The nanobody in this study covered a patch of beta-sheet on KhpA, a bacterial RNA-binding protein. One strand ran through that patch, mixing acidic and hydrophobic side chains, with a neighbouring strand and nearby loops completing the surface.

The target sequence was: MQDILSYVIKNIVTTPADVKIEEVIDETGTTTYLVTVNPSDVGRIIGKEGKVIKAIRTIMRVIAIQKGVHVRVSVVSESEDNQNSTPVEEQVAVETEDSLNVEV

The starting nanobody was: QVQLVESGGGLVQAGDSLRLSCAASGRISSNGSWGWFRQALGKEREFVAVILRISGVGYYTDSVKGRFTISRDNAKNTVYLQMNSLKPEDTAVYYCARNDSPSLTLRLTKSGFDYWGQGTQVTVSS

In silico complex, binder last:
């Protein structure tokens, strides 16, 4: 699954070399992919009204169901607080033109 | 050999804050991940927080989200855990852990970490 996610992200961004995907597997076996991209590419990954990240999450969910695993995809945004707080994975891509912040 | 030494534990009241520190001595990679685990009496060691090596993102167990903050100082080879709004259920021995693997995959279990501290007791009275 990481390979698929990496391939898609690297073909969307302008700086593929800056793409890093960290994988965290919790005690229940749920996998979270934390996607880091060049700051100038964060808007590309999210897309207008979060449509791009929502599409990526939908594809990854279909693959996860076929493989019988639980996955989450989070985009790491640069935050002014604590440099890298917990990613906010699903609500920011869906809800808003401006009502929620992407905070990490 | 790498040695991890925790400090900052103690006895506090519910609602108080504590800051744990963990310093590494010996040779560690410049880009490993730090974690905190805890073990309450009669329970298994459980994951608390990790700071990831590439993104520097803090990732937390649900019961501490919004109350605990992990941070690091790479120049001092030190990781911190700021624990706010402490509750009696936070009472445990807290262990610092380090993963020096170059892998971008990290398991949040004991087997996912290479080095461990001796632990520091945190006791939160009601």
């Amino acid at each position: 699954m990481q390979d698929i996610l990496s391939y898609v992200i690297k073909n969307i961004v302008t700086t593929p070399a800056d793409v890093k995907i960290e994988e965290v597997i919790d005690e229940t076996g749920t996998t979270t992919y934390l996607v880091t991209v060049n700051p100038s590419d964060v808007g590309r990954i999210i897309g207008k009204e979060g449509k791009v990240i929502k599409a990526i999450r939908t594809i990854m969910r279909v693959i996860a169901i076929q493989k019988g695993v639980h996955v989450r995809v989070s985009v790491v945004s640069e935050s002014e607080d604590n440099q890298n707080s917990t990613p906010v994975e699903e609500q920011v891509a869906v809800e808003t033109e401006d009502s929620l912040n992407v905070e990490v | 050999q790498v040695q991890l030494v925790e400090s900052g534990g103690g006895l506090v009241q519910a609602g108080d804050s504590l800051r744990l520190s963990c310093a590494a001595s010996g040779r560690i990679s410049s880009n490993g991940s730090w974690g905190w685990f805890r073990q309450a009496l009669g329970k298994e060691r459980e994951f608390v927080a990790v700071i990831l090596r590439i993104s520097g993102v803090g990732y937390y167990t649900d019961s501490v989200k919004g109350r605990f903050t992990i941070s690091r100082d790479n120049a001092k080879n030190t990781v911190y855990l700021q624990m706010n709004s402490l509750k009696p259920e936070d009472t445990a021995v807290y262990y610092c852990a380090r993963n020096d693997s170059p892998s971008l995959t990290l398991r949040l279990t004991k087997s996912g970490f290479d080095y461990w501290g001796q632990g520091t007791q945190v006791t939160v009275s009601s």

Every structure and outcome here was computed, with a prediction model rather than an experiment judging each mutant. Numbering is sequential along each chain, not an antibody scheme.

At the start, the binder's CDR3 paired backbone to backbone with the target's Glu23 and Ile25, much like an added strand. Its CDR2 lay over the target's Glu22, Val24 and Leu34. Each mutant was built on the baseline, the best design up to that point, and compared with it. Throughout, mutated residues are the binder's, and the partners they touch are the target's.

We begin in CDR2, with isoleucine in place of Leu52 and threonine in place of Ser55. Leu52 had rested on Glu22, Val24 and Leu34, while Ser55 hydrogen-bonded to Glu22 and touched Val76. The mutant ranked worse. The binder shifted, Ile52 left Val24, and Thr55 lay against Thr36 and Val76. Positions 54 and 55 both lost their hydrogen bonds to Glu22, a plausible cause.

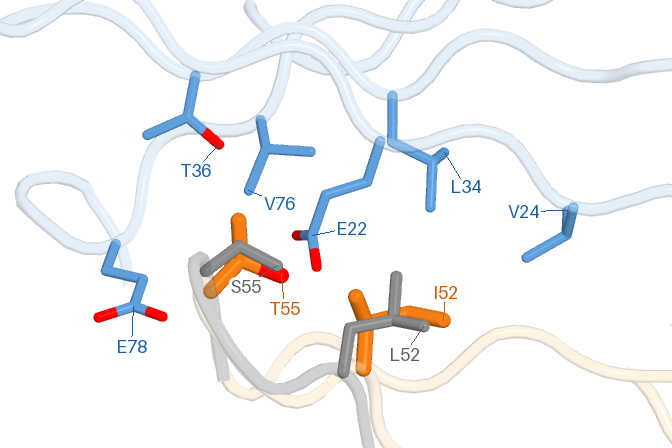
Ile52 and Thr55 near the target's Glu22, Val24 and Leu34, with old side chains gray, new ones orange and target residues blue. Throughout, dashed lines are the polar contacts of just the one model drawn; only those that persist from model to model count as bonds in the text.

In CDR3 came phenylalanine in place of Leu108, which had leaned on Val24 and Asp26 and bonded to the Ile25 backbone. The ranking held about level. The ring kept those contacts, although some elsewhere loosened, so the extra bulk apparently fitted without adding anything.

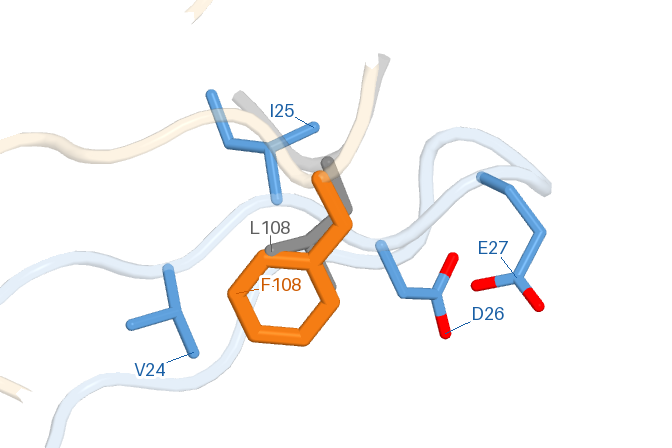
Phenylalanine at 108 beside the target's Val24, Ile25 and Asp26.

Another mutant had threonine in place of Ile54 and arginine in place of Ser55. Both original residues had hydrogen-bonded to Glu22, and Ile54 also lay against Lys20. This pair was predicted to impair binding severely. The binder docked differently, with Thr54 on Glu27 and Arg55 on Thr28. Arginine might seem a natural partner for Glu22, but the loop had left that site, perhaps because the new side chains fitted it poorly.

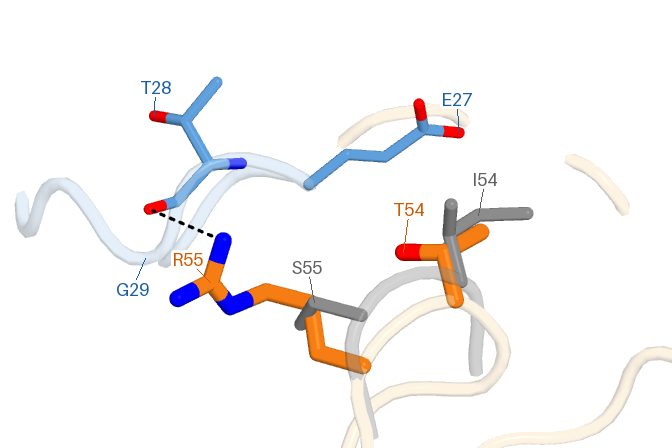
Thr54 and Arg55 near the target's Glu27 and Thr28, with the old binder laid onto the new pose.

Arginine in place of Ile54 was then paired with valine in place of Leu108, altering the contact with Lys20 and Glu22 and the one with Val24 and Asp26. The mutant ranked far lower, and the model could not place it with confidence. A positive charge near Lys20 or a shorter reach toward Val24 could have been responsible.

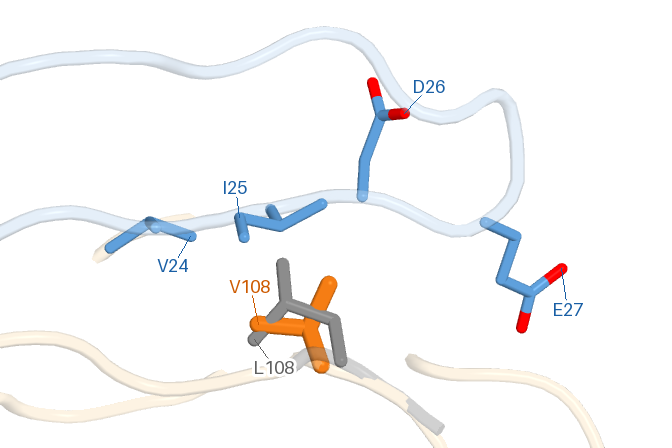
Valine at 108 near the target's Val24 and Asp26, laid onto the baseline's pose.

Next came serine in place of Ile54, the neighbour of Lys20 and Glu22, and valine in place of Leu106, whose backbone paired with Glu23 and Ile25. By the model, this mutant was less likely to bind. It adopted another pose, where Ser54 bonded to Glu27 and Val106 held only Ile25. As with threonine, a small polar residue at 54 accompanied a move away from Glu22, suggesting that hydrophobic contact helped seat the loop.

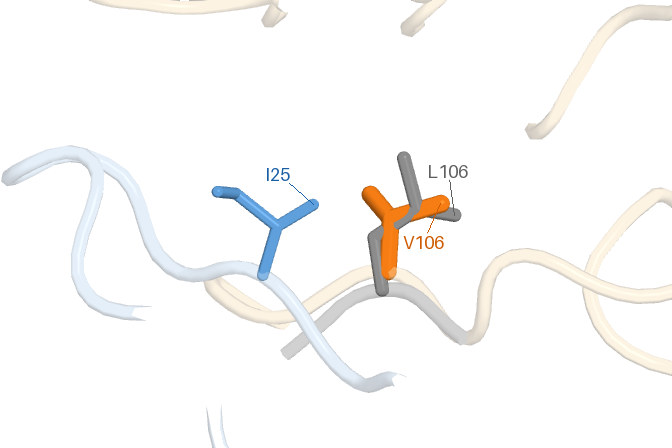
Valine at 106 beside the target's Ile25, with the old binder laid onto the new pose.

The following mutant carried lysine in place of Arg53, which had only grazed Glu22, and asparagine in place of Leu104, whose backbone paired with Glu23. It ranked better and became the baseline. After a shift in pose, Lys53 made a backbone hydrogen bond to Glu22, and Asn104 added a bond to the Ile21 backbone while keeping the Glu23 pairing. Either addition might have accounted for the gain.

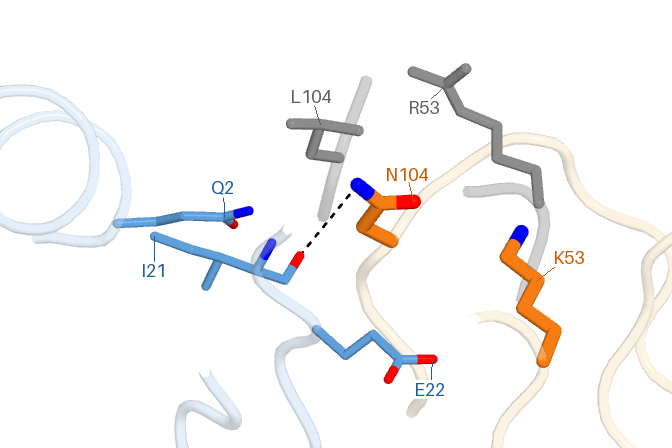
Lys53 and Asn104 with the target's Gln2, Ile21 and Glu22.

On that design came serine in place of Lys53, with its bond to Glu22, and asparagine in place of Thr105, which had hydrogen-bonded to Glu23 and touched Glu23 and Ile25. The changes were expected to hurt badly. Ser53 scarcely reached Glu22, and Asn105 merely rested on Glu23. Both loops had given up hydrogen bonds to the same strand, which probably outweighed a new bond from the binder's Asn104 to Gln2.

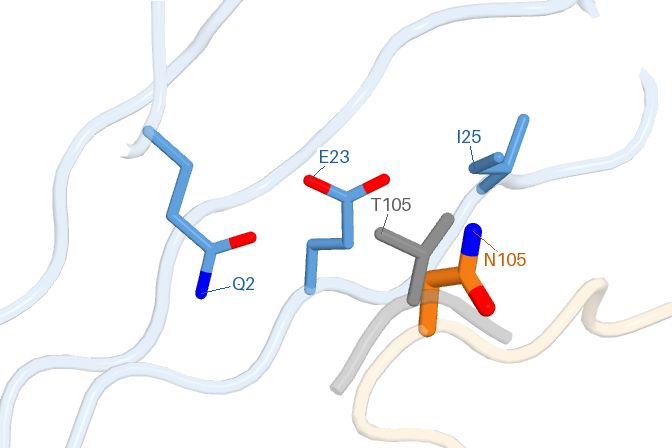
Asparagine at 105 near the target's Gln2, Glu23 and Ile25.

Then came valine in place of Ile54, which lay on Lys20 and Glu22, with arginine in place of Leu108, which lay on Val24 and Asp26. The result ranked far worse, and no reliable docking emerged. Asp26 offered an opposite charge, but arginine may have been a poor cover for the hydrophobic Val24.

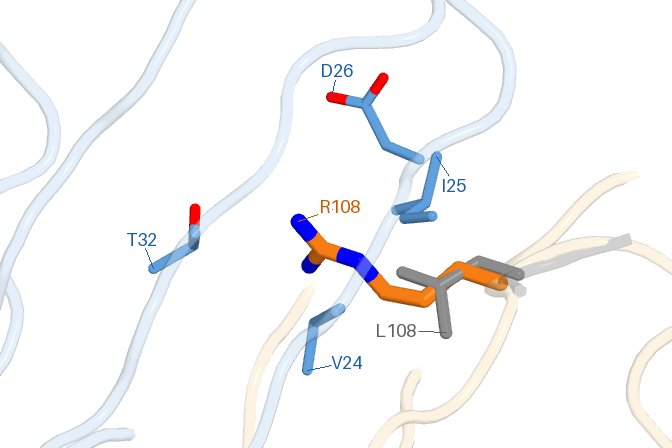
Arginine at 108 near the target's Val24 and Asp26, laid onto the baseline's pose.

Two hydroxyl-bearing residues changed together, with alanine in place of Ser55 and serine in place of Tyr59. Ser55 had bonded to Glu22, and Tyr59 had touched Val24 and bonded to Thr32. Predicted binding was essentially unchanged. Ala55 kept the backbone bond to Glu22 and the Val76 contact, while Ser59 found no lasting partner. Neither the original serine's hydroxyl nor the tyrosine ring seemed essential.

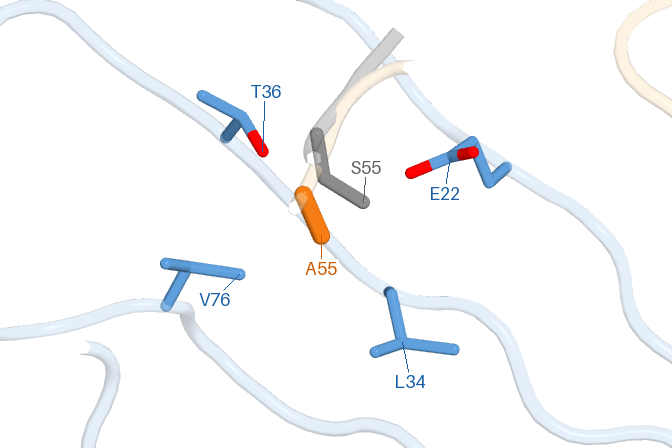
Alanine at 55 among the target's Glu22, Leu34, Thr36 and Val76.

Valine in place of Ile54 returned, now with proline in place of Gly58. The isoleucine had touched Lys20 and Glu22, whereas the glycine only brushed Ala93. This mutant ranked about the same. Val54 preserved the isoleucine's contacts, and Pro58 made no consistent ones. The binder's Tyr59 moved from Val24 and Thr32 to Leu34, again suggesting that its Thr32 bond was dispensable.

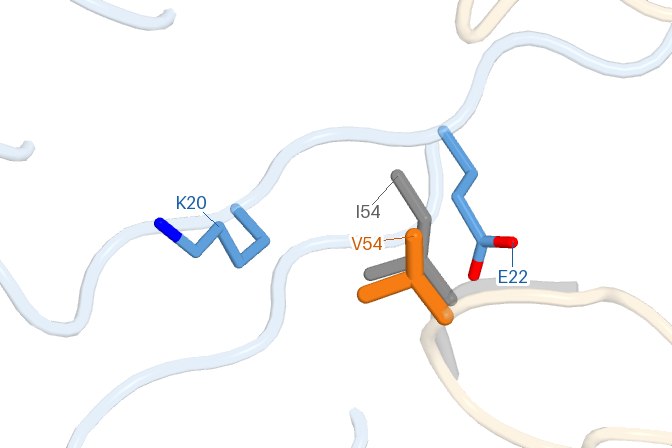
Valine at 54 against the target's Lys20 and Glu22.

Isoleucine in place of Leu52, over Glu22, Val24 and Leu34, was combined with glutamate in place of Leu106, the backbone partner of Glu23 and Ile25. The model predicted impaired binding. Both new residues kept those contacts, though the binder's Asn104 lost its bond to Ile21. Extra negative charge beside an acidic strand may have been unwelcome, but Ile52 had now appeared in two lower-ranking mutants and could also have contributed.

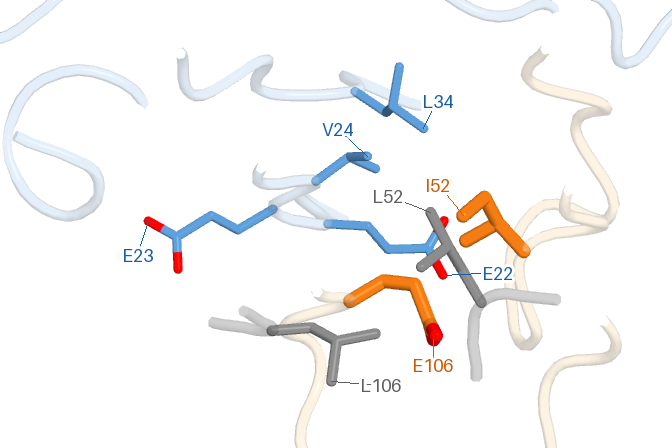
Ile52 and Glu106 with the target's Glu22, Glu23, Val24 and Leu34.

After that came isoleucine in place of Gly56, which had just skimmed Asp81, and alanine in place of Thr105, which had bonded to Glu23 and touched Ile25. The mutant ranked lower. Ile56 gained no stable contact, and Ala105 only rested on Glu23. As with asparagine at 105, the hydrogen bond was gone, pointing to a role for threonine's hydroxyl, although replacing a flexible glycine might also have cost something.

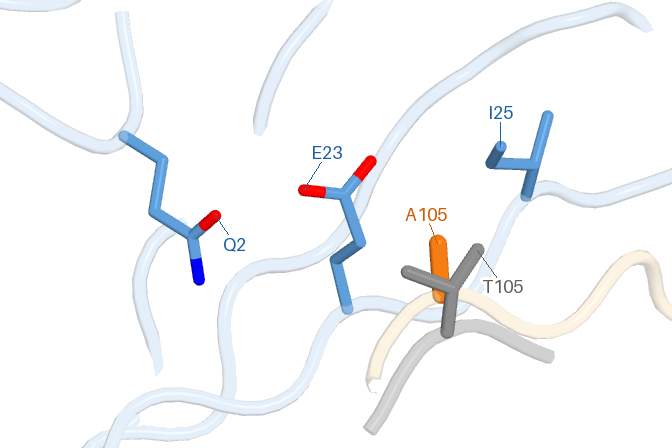
Alanine at 105 near the target's Glu23 and Ile25.

Valine in place of Ile54, at the contact with Lys20 and Glu22, was then tested alone. It was expected neither to help nor to hurt. The smaller side chain reached the same partners, and the backbone bond to Glu22 remained. This implicated Arg108 in the earlier steep fall of the Val54 and Arg108 pair.

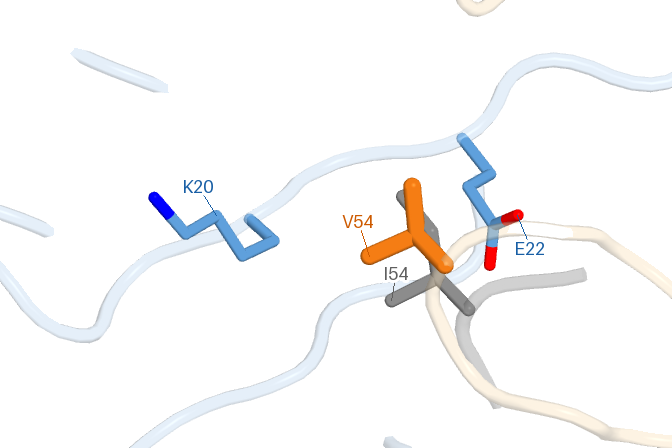
The lone valine mutation at 54, beside the target's Lys20 and Glu22.

A further mutant had glycine in place of Leu52, which spanned Glu22, Val24 and Leu34, and leucine in place of Asn104, which bonded to Ile21 and Glu23. It was far less likely to bind, by the model, which settled on no trustworthy pose. The starting design had accommodated leucine at 104, so suspicion fell on the missing side chain at 52.

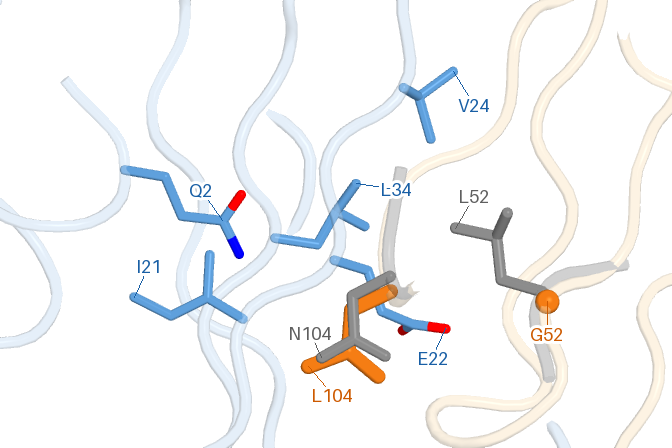
Gly52 and Leu104 near the target's Ile21, Glu22, Val24 and Leu34, laid onto the baseline's pose.

Glycine in place of Leu52 was also paired with isoleucine in place of Val57. Both original residues had touched Leu34, and Val57 also met Val76. This mutant ranked far lower, its placement again uncertain. The shared glycine suggested that Leu52 supplied essential hydrophobic cover for Val24 and Leu34, which a slightly larger residue at 57 could not replace.

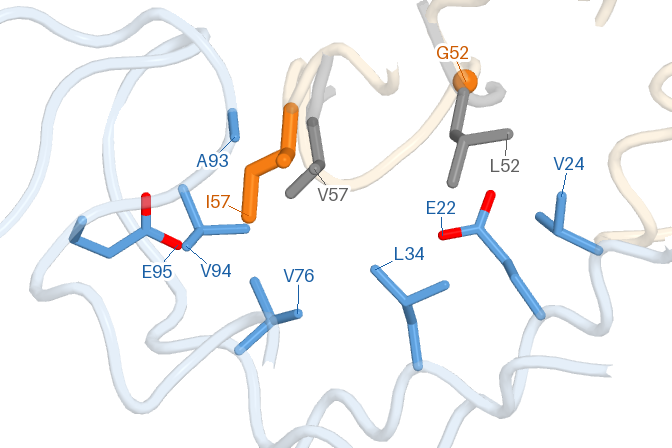
Gly52 and Ile57 near the target's Val24, Leu34 and Val76, laid onto the baseline's pose.

Next were leucine in place of Gly58, which had hardly met Ala93, and arginine in place of Asn104, the partner of Ile21 and Glu23. Together they were expected to hurt. Leu58 only grazed Asn84, and Arg104 kept the Glu23 pairing but lost Ile21 and formed no salt bridge. The binder's Leu52 also slipped off Leu34, so the longer side chains may have unsettled the fit.

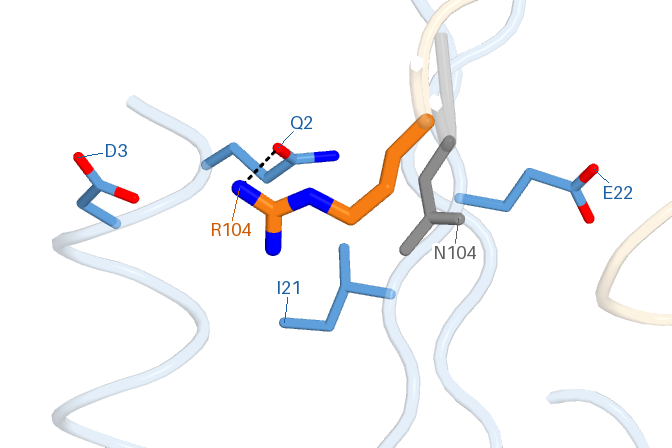
Arginine at 104 near the target's Gln2, Asp3, Ile21 and Glu22.

Valine in place of Ile54, on Lys20 and Glu22, was then joined by leucine in place of Tyr59, which had touched Val24 and bonded to Thr32. The pair was predicted to improve binding, and both mutations entered the baseline. Val54 kept its contacts, while Leu59 rested on Val24 alone. Since Val54 by itself had been neutral, Leu59 probably made the difference, perhaps as a better hydrophobic match for Val24. The contacts offered little explanation, and the binder's Asn104 even lost its bond to Ile21.

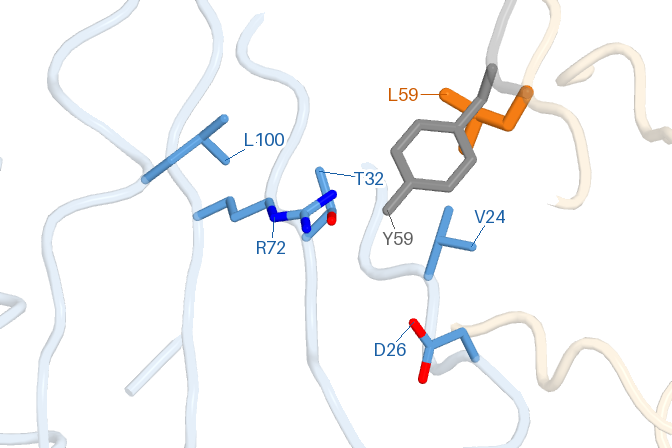
Leucine at 59 near the target's Val24, Asp26 and Thr32.

On this baseline came leucine in place of Asn104, whose only remaining interaction was the backbone pairing with Glu23. The mutant ranked higher and was carried forward. Leu104 kept that pairing and nestled against Lys20, Ile21 and Glu22, while the binder's Val54 gained Thr36. Hydrophobic packing apparently served better than an amide without a partner. Because this restored the starting residue, it also hinted that Lys53 lay behind the earlier gain.

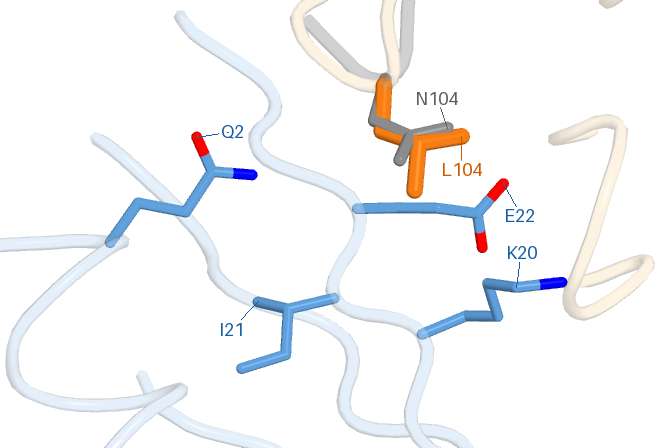
Leucine at 104 against the target's Lys20, Ile21 and Glu22.

Then came phenylalanine in place of both Gly56, which had brushed Glu89, and Leu108, which lay on Val24 and Asp26. This mutant ranked worse. Phe108 retained the leucine's contacts, and Phe56 barely reached Asn84. Phe108 had been neutral in the starting design, so losing the glycine was the likelier cause, possibly through strain in the loop.

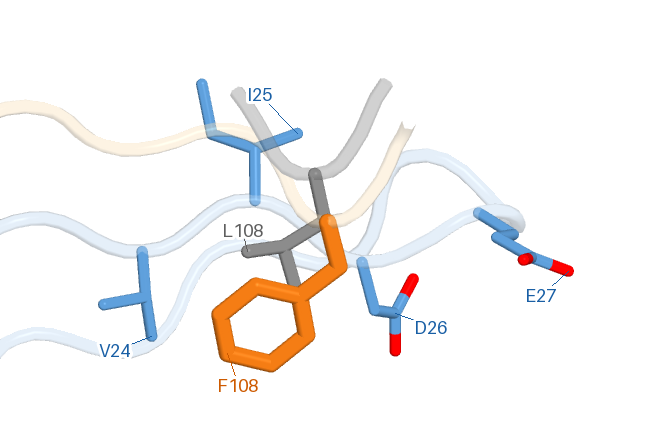
Phenylalanine at 108 with the target's Val24, Ile25 and Asp26.

The best design overall therefore carried lysine in place of Arg53, valine in place of Ile54 and leucine in place of Tyr59, with Leu104 restored. It ranked far better than the start, and its interface was predicted with confidence.

Its sequence was: QVQLVESGGGLVQAGDSLRLSCAASGRISSNGSWGWFRQALGKEREFVAVILKVSGVGLYTDSVKGRFTISRDNAKNTVYLQMNSLKPEDTAVYYCARNDSPSLTLRLTKSGFDYWGQGTQVTVSS

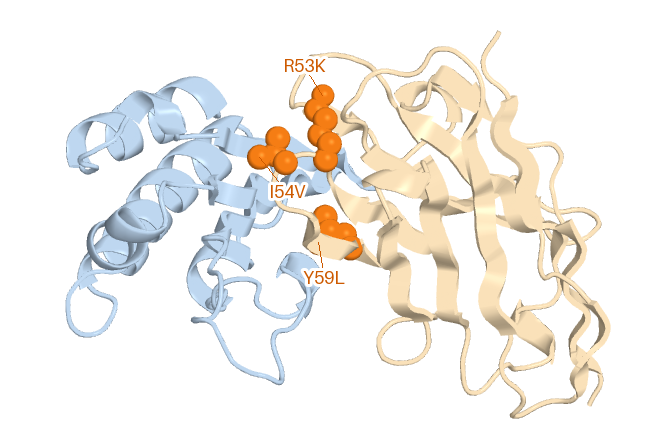
The final complex, with the target pale blue, the binder pale orange and side chains that differ from the start as orange spheres.

So what did this target want from a binder? The predictions favored holding the target's strand from Lys20 to Asp26 with both loops. In the binder's CDR3, positions 104, 106 and 108 supplied backbone pairing to Glu23 and Ile25. Leucine suited all three, phenylalanine was tolerated at 108, and Thr105 offered a hydroxyl to Glu23.

In CDR2, the predictions favored Leu52 over the target's Val24 and Leu34, Val57 on Leu34, and Leu59 on Val24. The binder's backbone at 53 through 55 bonded to Glu22, with lysine at 53, valine or isoleucine at 54, and serine or alanine at 55.

The changes to avoid, mostly inferred from paired mutations, were glycine or isoleucine at 52, polar residues at 54, bulk at 56 and loss of threonine at 105. Every mutant that introduced a charge at 54, 55, 104, 106 or 108 also ranked lower. Acidic as this strand was, the predictions favored backbone hydrogen bonds surrounded by modest hydrophobic side chains.